Designing a minibinder against a bacterial Rrf2 family regulator

The target is a bacterial transcriptional regulator of the Rrf2 family, and the starting design is a helical minibinder of 80 residues.

Target sequence: MRLTRAGEYAVRCILYLCNKGQGTLVSRHEIAERSNIPTLFLAKIAQQLAKKGFIEIRQGARGGFVLTKNPADISLLEVVETMIGEIYLNDCILRPETCEAHETCAVHQVWQEARRQLRATLASASMAELSRGRICPELTVMPETADPSGEAPPDEPGPPGD

Starting design: HPSPAHQARLIAKIEKARPELDELRAKIANGDISSKDALARLAEKVKELDSIEAQGATDKVVLMANQLMFETLEVIVALQ

Structure prediction before any mutation:
């Protein structure tokens, strides 16, 4: 299993909206530009996020997206599985009927535990927590084009001076 | 609400679109199709897959269509 571009872009979109604040209307253009998400992708991603109740899409020239669900109640798992469906690591987990010994198979049991741990890890990470942490700005969310375009990097959550 | 036979027809459309996308990817990689013609075909495929939900698809079938639609969008972005 691999995180798709759609899953990655959905996470970026939600993180940006978290950064702007729940209930804040953010234009589609701003999100696409600041999060380096292709416009065609963002339109389709937003439809799926809205269907799950994470955001509201406001129509019109002054429209955009509003984060409507509390980011503390949105897990990374939920965002990823909205885009790619439920995570499976192996076919014997996805389709247990294809392996008649699946309940007693030692390899199947290892796959089940690995999947459980992976999903638990992603479920434990809220979008609120992730939006407050250091998010790979050095991966240059727009890597090779950040400097030549003059495009501002994503918001930098520097540690506050204590 | 949608009949099982109707869902099966929608699933068949999605399953047919996958080898068509794979064939188109191969033509792009081999230089057997222009970028303009490839983009036109890819755009048609996105439109077809995006329309599946409005044809009474269940959530499971919509997820199938959207997965292939996003794969198709990746090809479009790579050509631009």
């Amino acid at each position: 299993m691999r995180l798709t571009r759609a899953g990655e872009y959905a996470v970026r979109c939600i993180l940006y909206l978290c950064n702007k604040g729940q209930g804040t209307l953010v234009s589609r253009h701003e999100i696409a530009e600041r999060s380096n998400i292709p416009t065609l992708f963002l339109a389709k991603i937003a439809q799926q996020l809205a269907k799950k109740g994470f955001i509201e899409i406001r129509q019109g020239a002054r429209g955009g997206f509003v984060l409507t669900k509390n980011p503390a109640d949105i897990s990374l798992l939920e965002v990823v599985e909205t885009m790619i469906g439920e995570i499976y690591l192996n076919d014997c987990i996805l389709r247990p009927e294809t392996c008649e010994a699946h309940e007693t198979c030692a390899v199947h049991q290892v796959w089940q535990e690995a999947r459980r741990q992976l999903r638990a890890t992603l479920a434990s990470a809220s979008m609120a927590e992730l939006s407050r942490g250091r998010i790979c700005p050095e991966l240059t969310v727009m890597p090779e084009t950040a400097d030549p375009s003059g495009e501002a990097p994503p918001d930098e959550p520097g540690p506050p001076g204590d | 609400h949608p009949s099982p036979a109707h869902q099966a027809r929608l699933i068949a459309k999605i399953e047919k679109a996958r080898p068509e996308l794979d064939e188109l990817r191969a033509k792009i990689a081999n230089g057997d199709i222009s970028s303009k013609d490839a983009l036109a075909r890819l755009a048609e495929k996105v439109k077809e897959l995006d329309s599946i939900e409005a044809q009474g698809a269940t959530d499971k079938v919509v997820l199938m269509a959207n997965q292939l639609m996003f794969e198709t969008l990746e090809v479009i972005v790579a050509l631009q």

The binder meets the target mainly through its third helix. There, Phe70 sits among the target's Ala6, Phe41, Lys44, Ile45 and Met83, while Leu73, Glu74 and Val77 gather around target Phe41. The binder's Met69 lies along target Lys44, Asn66 hydrogen-bonds to target Gln48, and Leu63 rests against target Gly85. Acidic binder residues add salt bridges: Asp50 to the target's Lys44, and Glu53 and Asp59 to its Lys51.

All structures and binding effects here are computed, and would need experiments to confirm them. Each variant is compared with the template, the most favorable design up to that point.

1. Ile76Val leaves predicted affinity about the same. The binder's Ile76, on the third helix, has no persistent contact with the target, and the smaller valine only grazes target Leu40. A position this peripheral seems to have little to lose from one carbon fewer. The template keeps isoleucine.

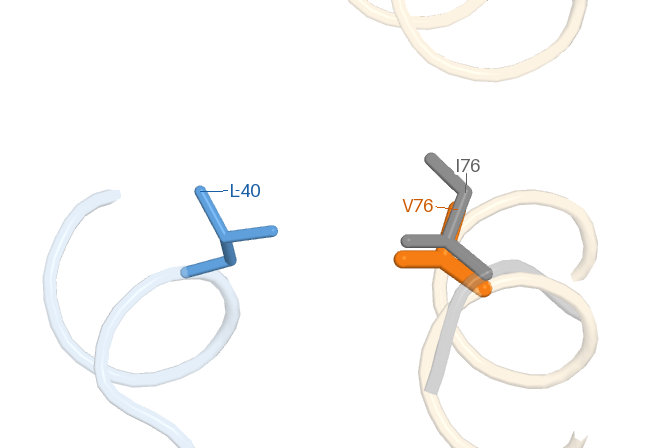
Ile76Val beside target Leu40, with the old side chain in gray, the new one in orange and target residues in blue. Only one of the repeated predictions is pictured each time, with dashes for its possible hydrogen bonds; a bond that most other predictions lack is treated as absent in the text.

2. Glu74Asp is neither favored nor disfavored by the calculation. Glutamate at this third-helix position lies against the target's Arg5 and Phe41. The shorter aspartate gives up Phe41 but stays against Arg5 and forms a salt bridge with it, so the loss and gain may cancel. Glu74 stays.

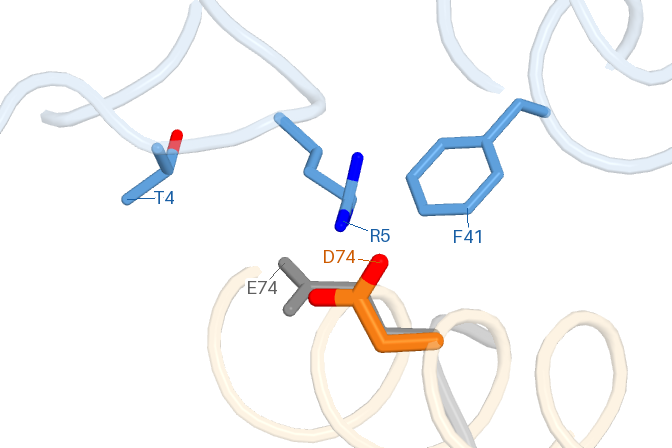
Glu74Asp with the target's Thr4, Arg5 and Phe41.

3. Asn66Pro is predicted to impair binding severely. Asparagine hydrogen-bonds to target Gln48, whereas the proline variant cannot be placed reliably on the target. Proline lacks both the side-chain amide and the backbone NH that a helix relies on, so it probably distorts the main binding helix as well as removing that bond. The replacement is dropped.

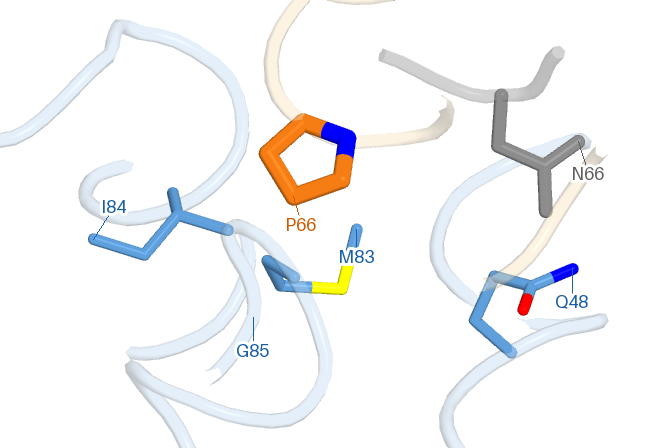
Asn66Pro laid onto the earlier design's pose, near the target's Gln48, Met83, Ile84 and Gly85.

4. With Val77Ile, predicted affinity hardly moves. Both side chains, near the end of the third helix, lie against the target's Pro38 and Phe41. This nonpolar patch apparently accepts either branched residue, and the added carbon finds no new partner. Valine is retained.

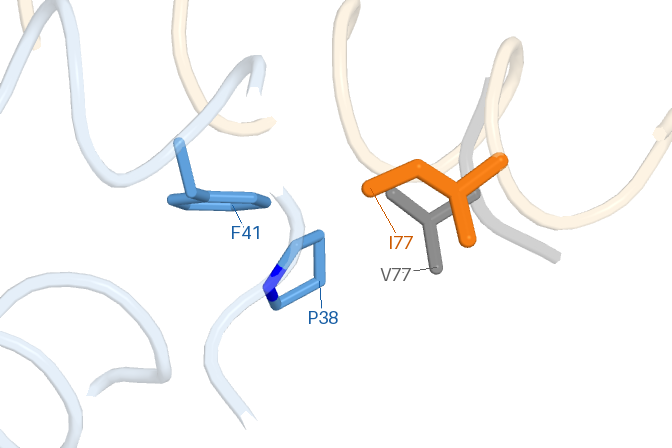
Val77Ile next to the target's Pro38 and Phe41.

5. Ile76Gln is expected to have little effect on affinity. Like valine before it, glutamine just brushes target Leu40. Elsewhere, the binder's Leu73 trades target Leu40 for Lys44, and its Glu53 settles against target Lys51, with no net benefit. Position 76 seems to tolerate polar and nonpolar residues alike, and the template is unchanged.

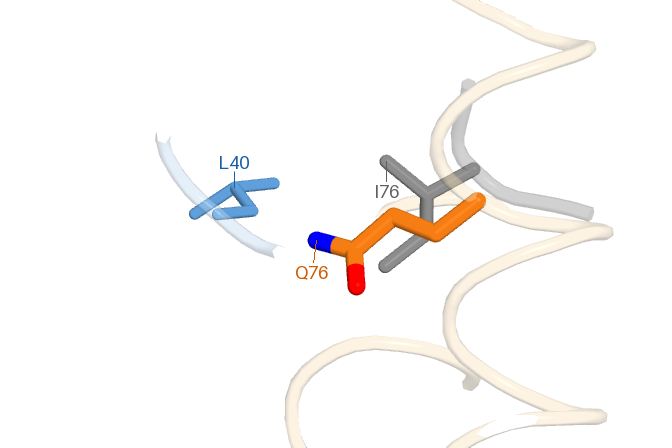
Ile76Gln alongside target Leu40.

6. The calculation is indifferent to Gln67Met. The binder's Gln67, on the third helix, makes no lasting contact, while methionine reaches the target's Ile84. Pairing two hydrophobic side chains is chemically reasonable, but the new contact brings no evident gain, and the replacement is not kept.

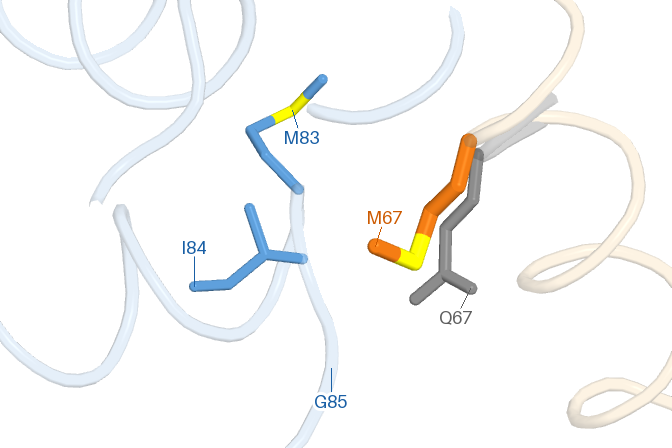
Gln67Met near the target's Met83, Ile84 and Gly85.

7. Phe70Tyr is predicted to stabilize the complex. Tyrosine keeps the ring's contacts with the target's Ala6, Phe41, Lys44, Ile45 and Met83. It also lies against target Gln48 and hydrogen-bonds both to that residue and to the backbone of Lys44 and Ile45. The likely lesson is that this largely hydrophobic pocket has polar groups within reach, which a hydroxyl can use without sacrificing the ring's fit. This variant becomes the template.

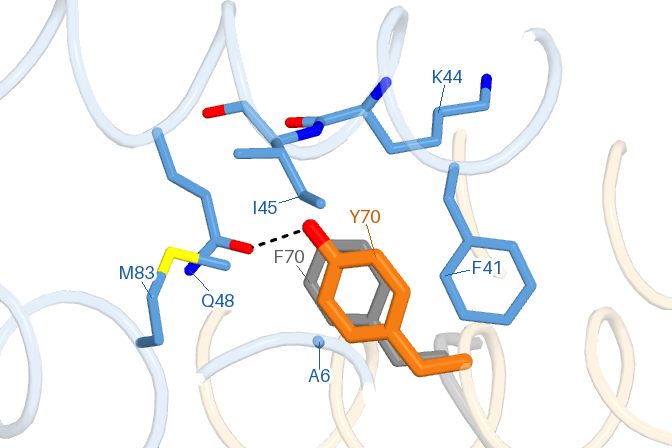
Phe70Tyr among the target's Ala6, Phe41, Lys44, Ile45, Gln48 and Met83.

8. With Leu63Ala, predicted affinity falls sharply. In the template, this third-helix leucine makes only glancing contact with the target's Gln48, Thr82, Met83 and Gly85, yet the alanine variant has no dependable bound arrangement. Such light contacts do not readily explain so large an effect. Leucine's bulk may help seat the helix or support the binder's own fold, and it stays.

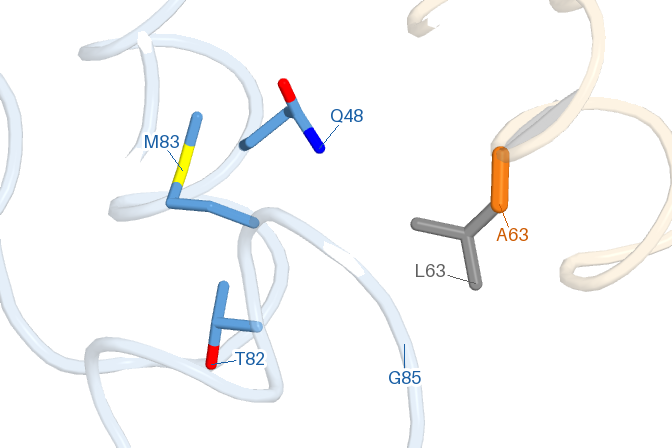
Leu63Ala laid onto the earlier design's pose, with the target's Gln48, Thr82, Met83 and Gly85.

9. Met69Gln is expected to enhance affinity. Methionine simply lies along target Lys44, while glutamine, of similar length, keeps that contact and adds a hydrogen bond. One helical turn away, the binder's Asn66 now also touches and hydrogen-bonds to Lys44. Binder Glu53 settles against target Lys51, and binder Val77 loses target Pro38. Amides plausibly suit the lysine because they can flank its carbon chain and also satisfy its charged tip. The template now carries Phe70Tyr + Met69Gln.

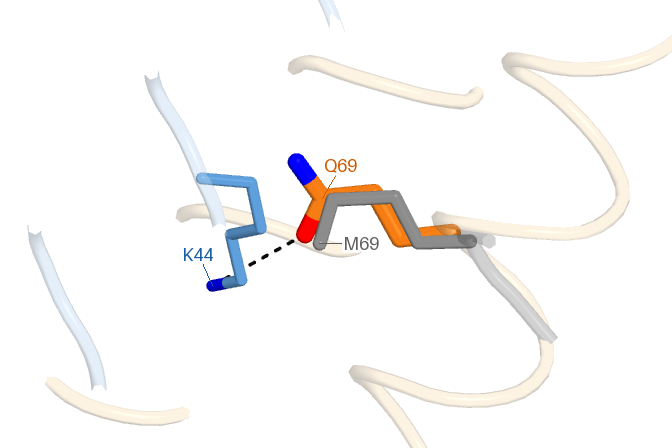
Met69Gln beside target Lys44.

10. Glu44Ser makes no appreciable difference to predicted binding. This is position 44 of the binder, on its second helix, and neither glutamate nor serine there holds a contact with the target. Removing a charge away from the interface appears harmless, and the template keeps glutamate.

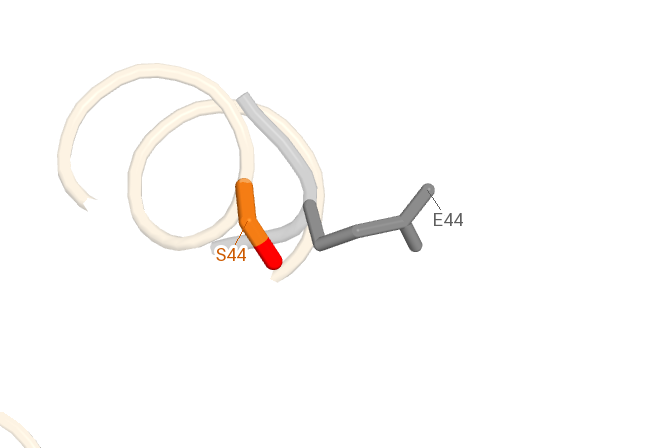
Glu44Ser on the binder, with no target residue close enough to be drawn.

11. Glu74Trp is disfavored by the calculation. In the current template, Glu74 forms a salt bridge with target Arg5 and touches target Phe41. Tryptophan lies against both, and the binder's Val77 regains target Pro38, but the charge pair is gone. The large ring apparently cannot make up for an acid beside the arginine, so it is not adopted.

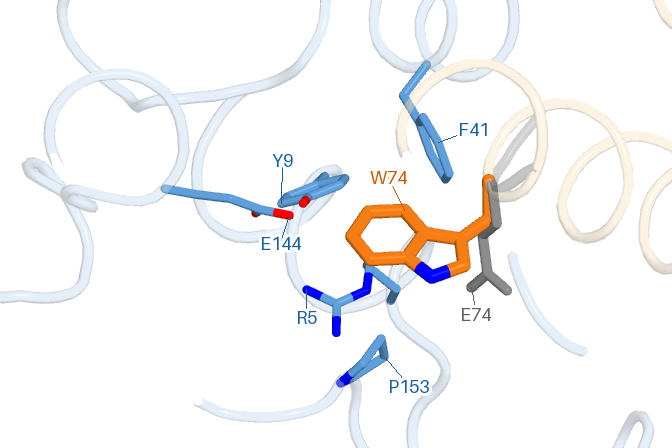
Glu74Trp with the old binder laid onto the new pose, showing target residues including Arg5, Tyr9 and Phe41.

12. Leu63Ala, now made in the template containing Gln69, is predicted to destabilize the complex. Leucine rests against the target's loop residue Gly85, whereas alanine keeps no hold on the target. Other contacts go too: binder Glu53 no longer lies against target Lys51, binder Asn66 comes away from target Gln48, and binder Glu74 loses its salt bridge to target Arg5. The penalty is milder than before, but these scattered losses suggest that leucine helps position the binder. It is retained.

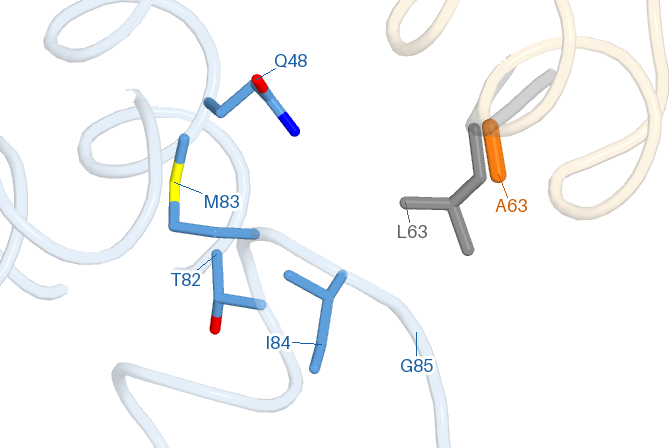
Leu63Ala near the target's Gln48, Thr82, Met83, Ile84 and Gly85.

13. Predicted affinity falls with Glu74Ile. Isoleucine preserves the contact with target Phe41 but offers target Arg5 nothing in place of the salt bridge. Since a compact hydrophobic residue is penalized as well as a bulky one, lost charge is a likelier cause than crowding. The template keeps Glu74.

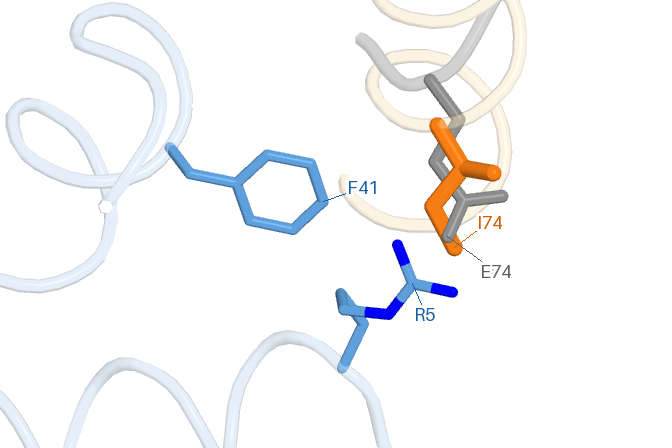
Glu74Ile with the target's Arg5 and Phe41.

14. Glu53Asp leaves predicted binding essentially level. From the binder's second helix, glutamate both lies against target Lys51 and forms a salt bridge with it. Aspartate loses the close fit but preserves the bridge, suggesting that charge matters more here than length. With nothing gained, glutamate stays.

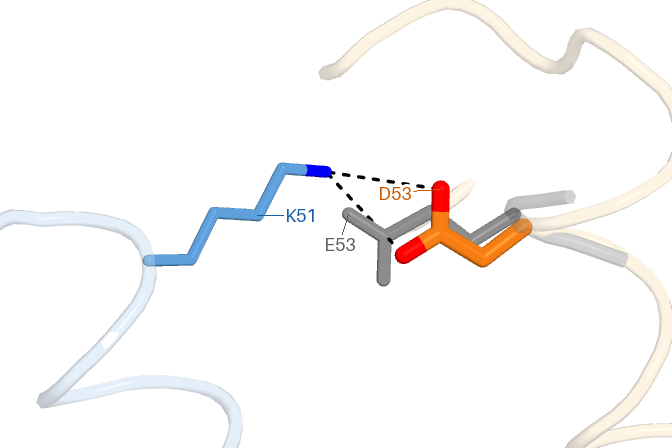
Glu53Asp facing target Lys51.

15. Glu53Arg is expected to reduce affinity drastically. The salt bridge to target Lys51 is no longer possible, and the calculation finds no trustworthy placement for the binder. Arginine would bring a positive charge toward a surface that already carries Lys44 and Lys51. Repulsion is a reasonable inference, especially as aspartate is tolerated. The replacement is discarded.

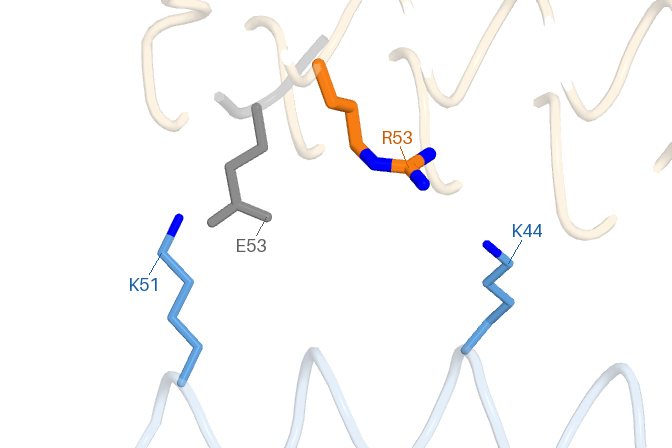
Glu53Arg laid onto the earlier design's pose, near the target's Lys44 and Lys51.

16. Glu74Tyr is predicted to impair binding. Tyrosine touches target Phe41, as glutamate does, but the salt bridge with target Arg5 disappears. Tryptophan, isoleucine and tyrosine all remove the negative charge and all are disfavored, while aspartate preserves it and is neutral in the starting design. That pattern points to a preference for an acid, and Glu74 remains.

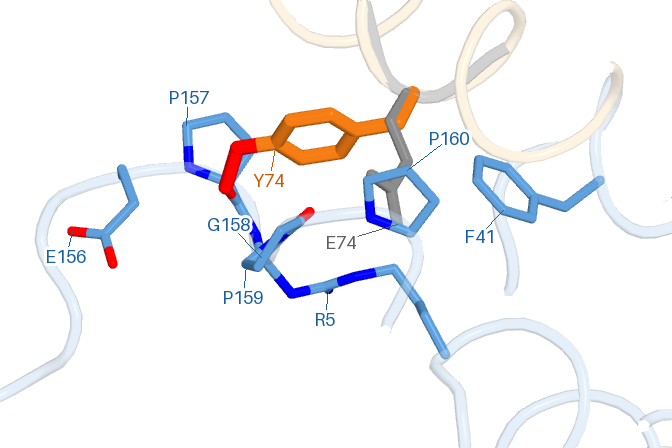
Glu74Tyr with the old binder laid onto the new pose, showing target residues including Arg5 and Phe41.

17. Predicted affinity holds steady with Asp59Glu. Aspartate, early in the third helix, forms a salt bridge with target Lys51, and the longer glutamate pairs with the neighboring target Lys52 instead. One lysine seems to serve about as well as the other, so the template is left as it is.

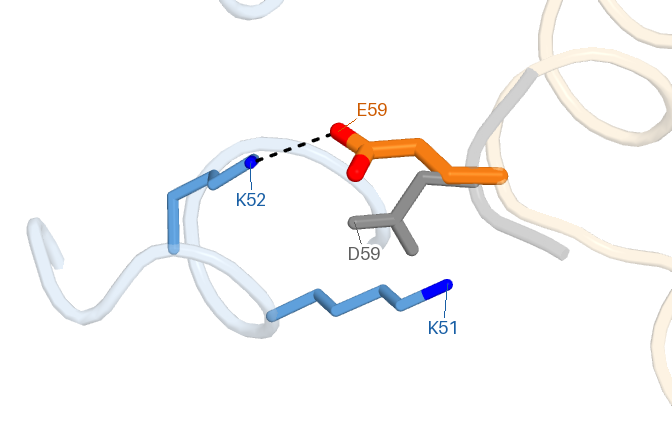
Asp59Glu with the target's Lys51 and Lys52.

18. Leu73Met is favored by the calculation. Leucine, on the third helix, covers the target's Leu40 and Phe41, and methionine keeps both while extending to target Lys44. Its longer, flexible chain probably fits this stretch of target helix more fully. The gain comes even though binder Glu53 no longer lies against target Lys51, binder Asn66 comes away from target Gln48, and binder Glu74 loses its salt bridge to target Arg5. The replacement is carried forward.

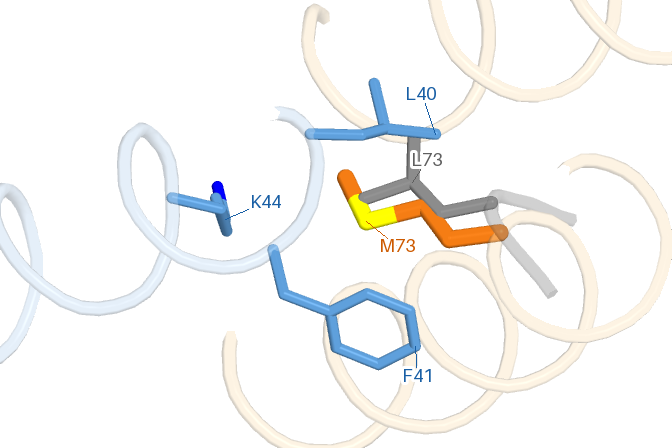
Leu73Met against the target's Leu40, Phe41 and Lys44.

The best design overall combines Phe70Tyr + Met69Gln + Leu73Met. Its predicted binding is far better than that of the starting design, and its interface is modelled with confidence.

Final design: HPSPAHQARLIAKIEKARPELDELRAKIANGDISSKDALARLAEKVKELDSIEAQGATDKVVLMANQLQYETMEVIVALQ

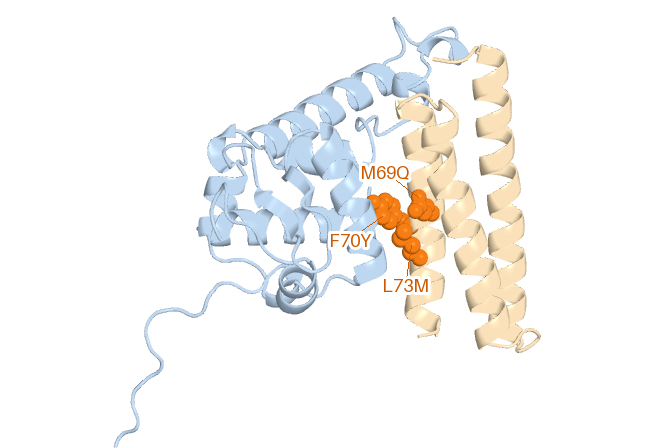
The whole final complex, with the target in pale blue, the binder in pale orange and the side chains that differ from the start as orange spheres.

For this target, the predictions favor an unbroken binder helix laid against the surface around the target's Phe41, Lys44 and Gln48. At its center, binder position 70 does better with tyrosine than phenylalanine, filling a hydrophobic pocket while hydrogen-bonding to target Gln48 and the backbone of Ile45. Amides at binder positions 66 and 69 engage target Lys44. Methionine at 73 spans the target's Leu40, Phe41 and Lys44, and either valine or isoleucine at 77 covers its Pro38 and Phe41. Leucine is worth keeping at 63, although its direct contacts are modest.

Around this core, the calculations favor acids facing the target's basic residues. Glutamate or aspartate serves at binder positions 53 and 59, near target Lys51, while binder Asp50, which is never varied, pairs with target Lys44. An acid is also preferred at 74, near target Arg5, though that salt bridge is absent from the final model and its role remains an inference. Binder positions 44, 67 and 76 are indifferent to the replacements tried. The changes to avoid, by these predictions, are proline at 66, arginine at 53, alanine at 63, and hydrophobic or aromatic residues in place of the acid at 74.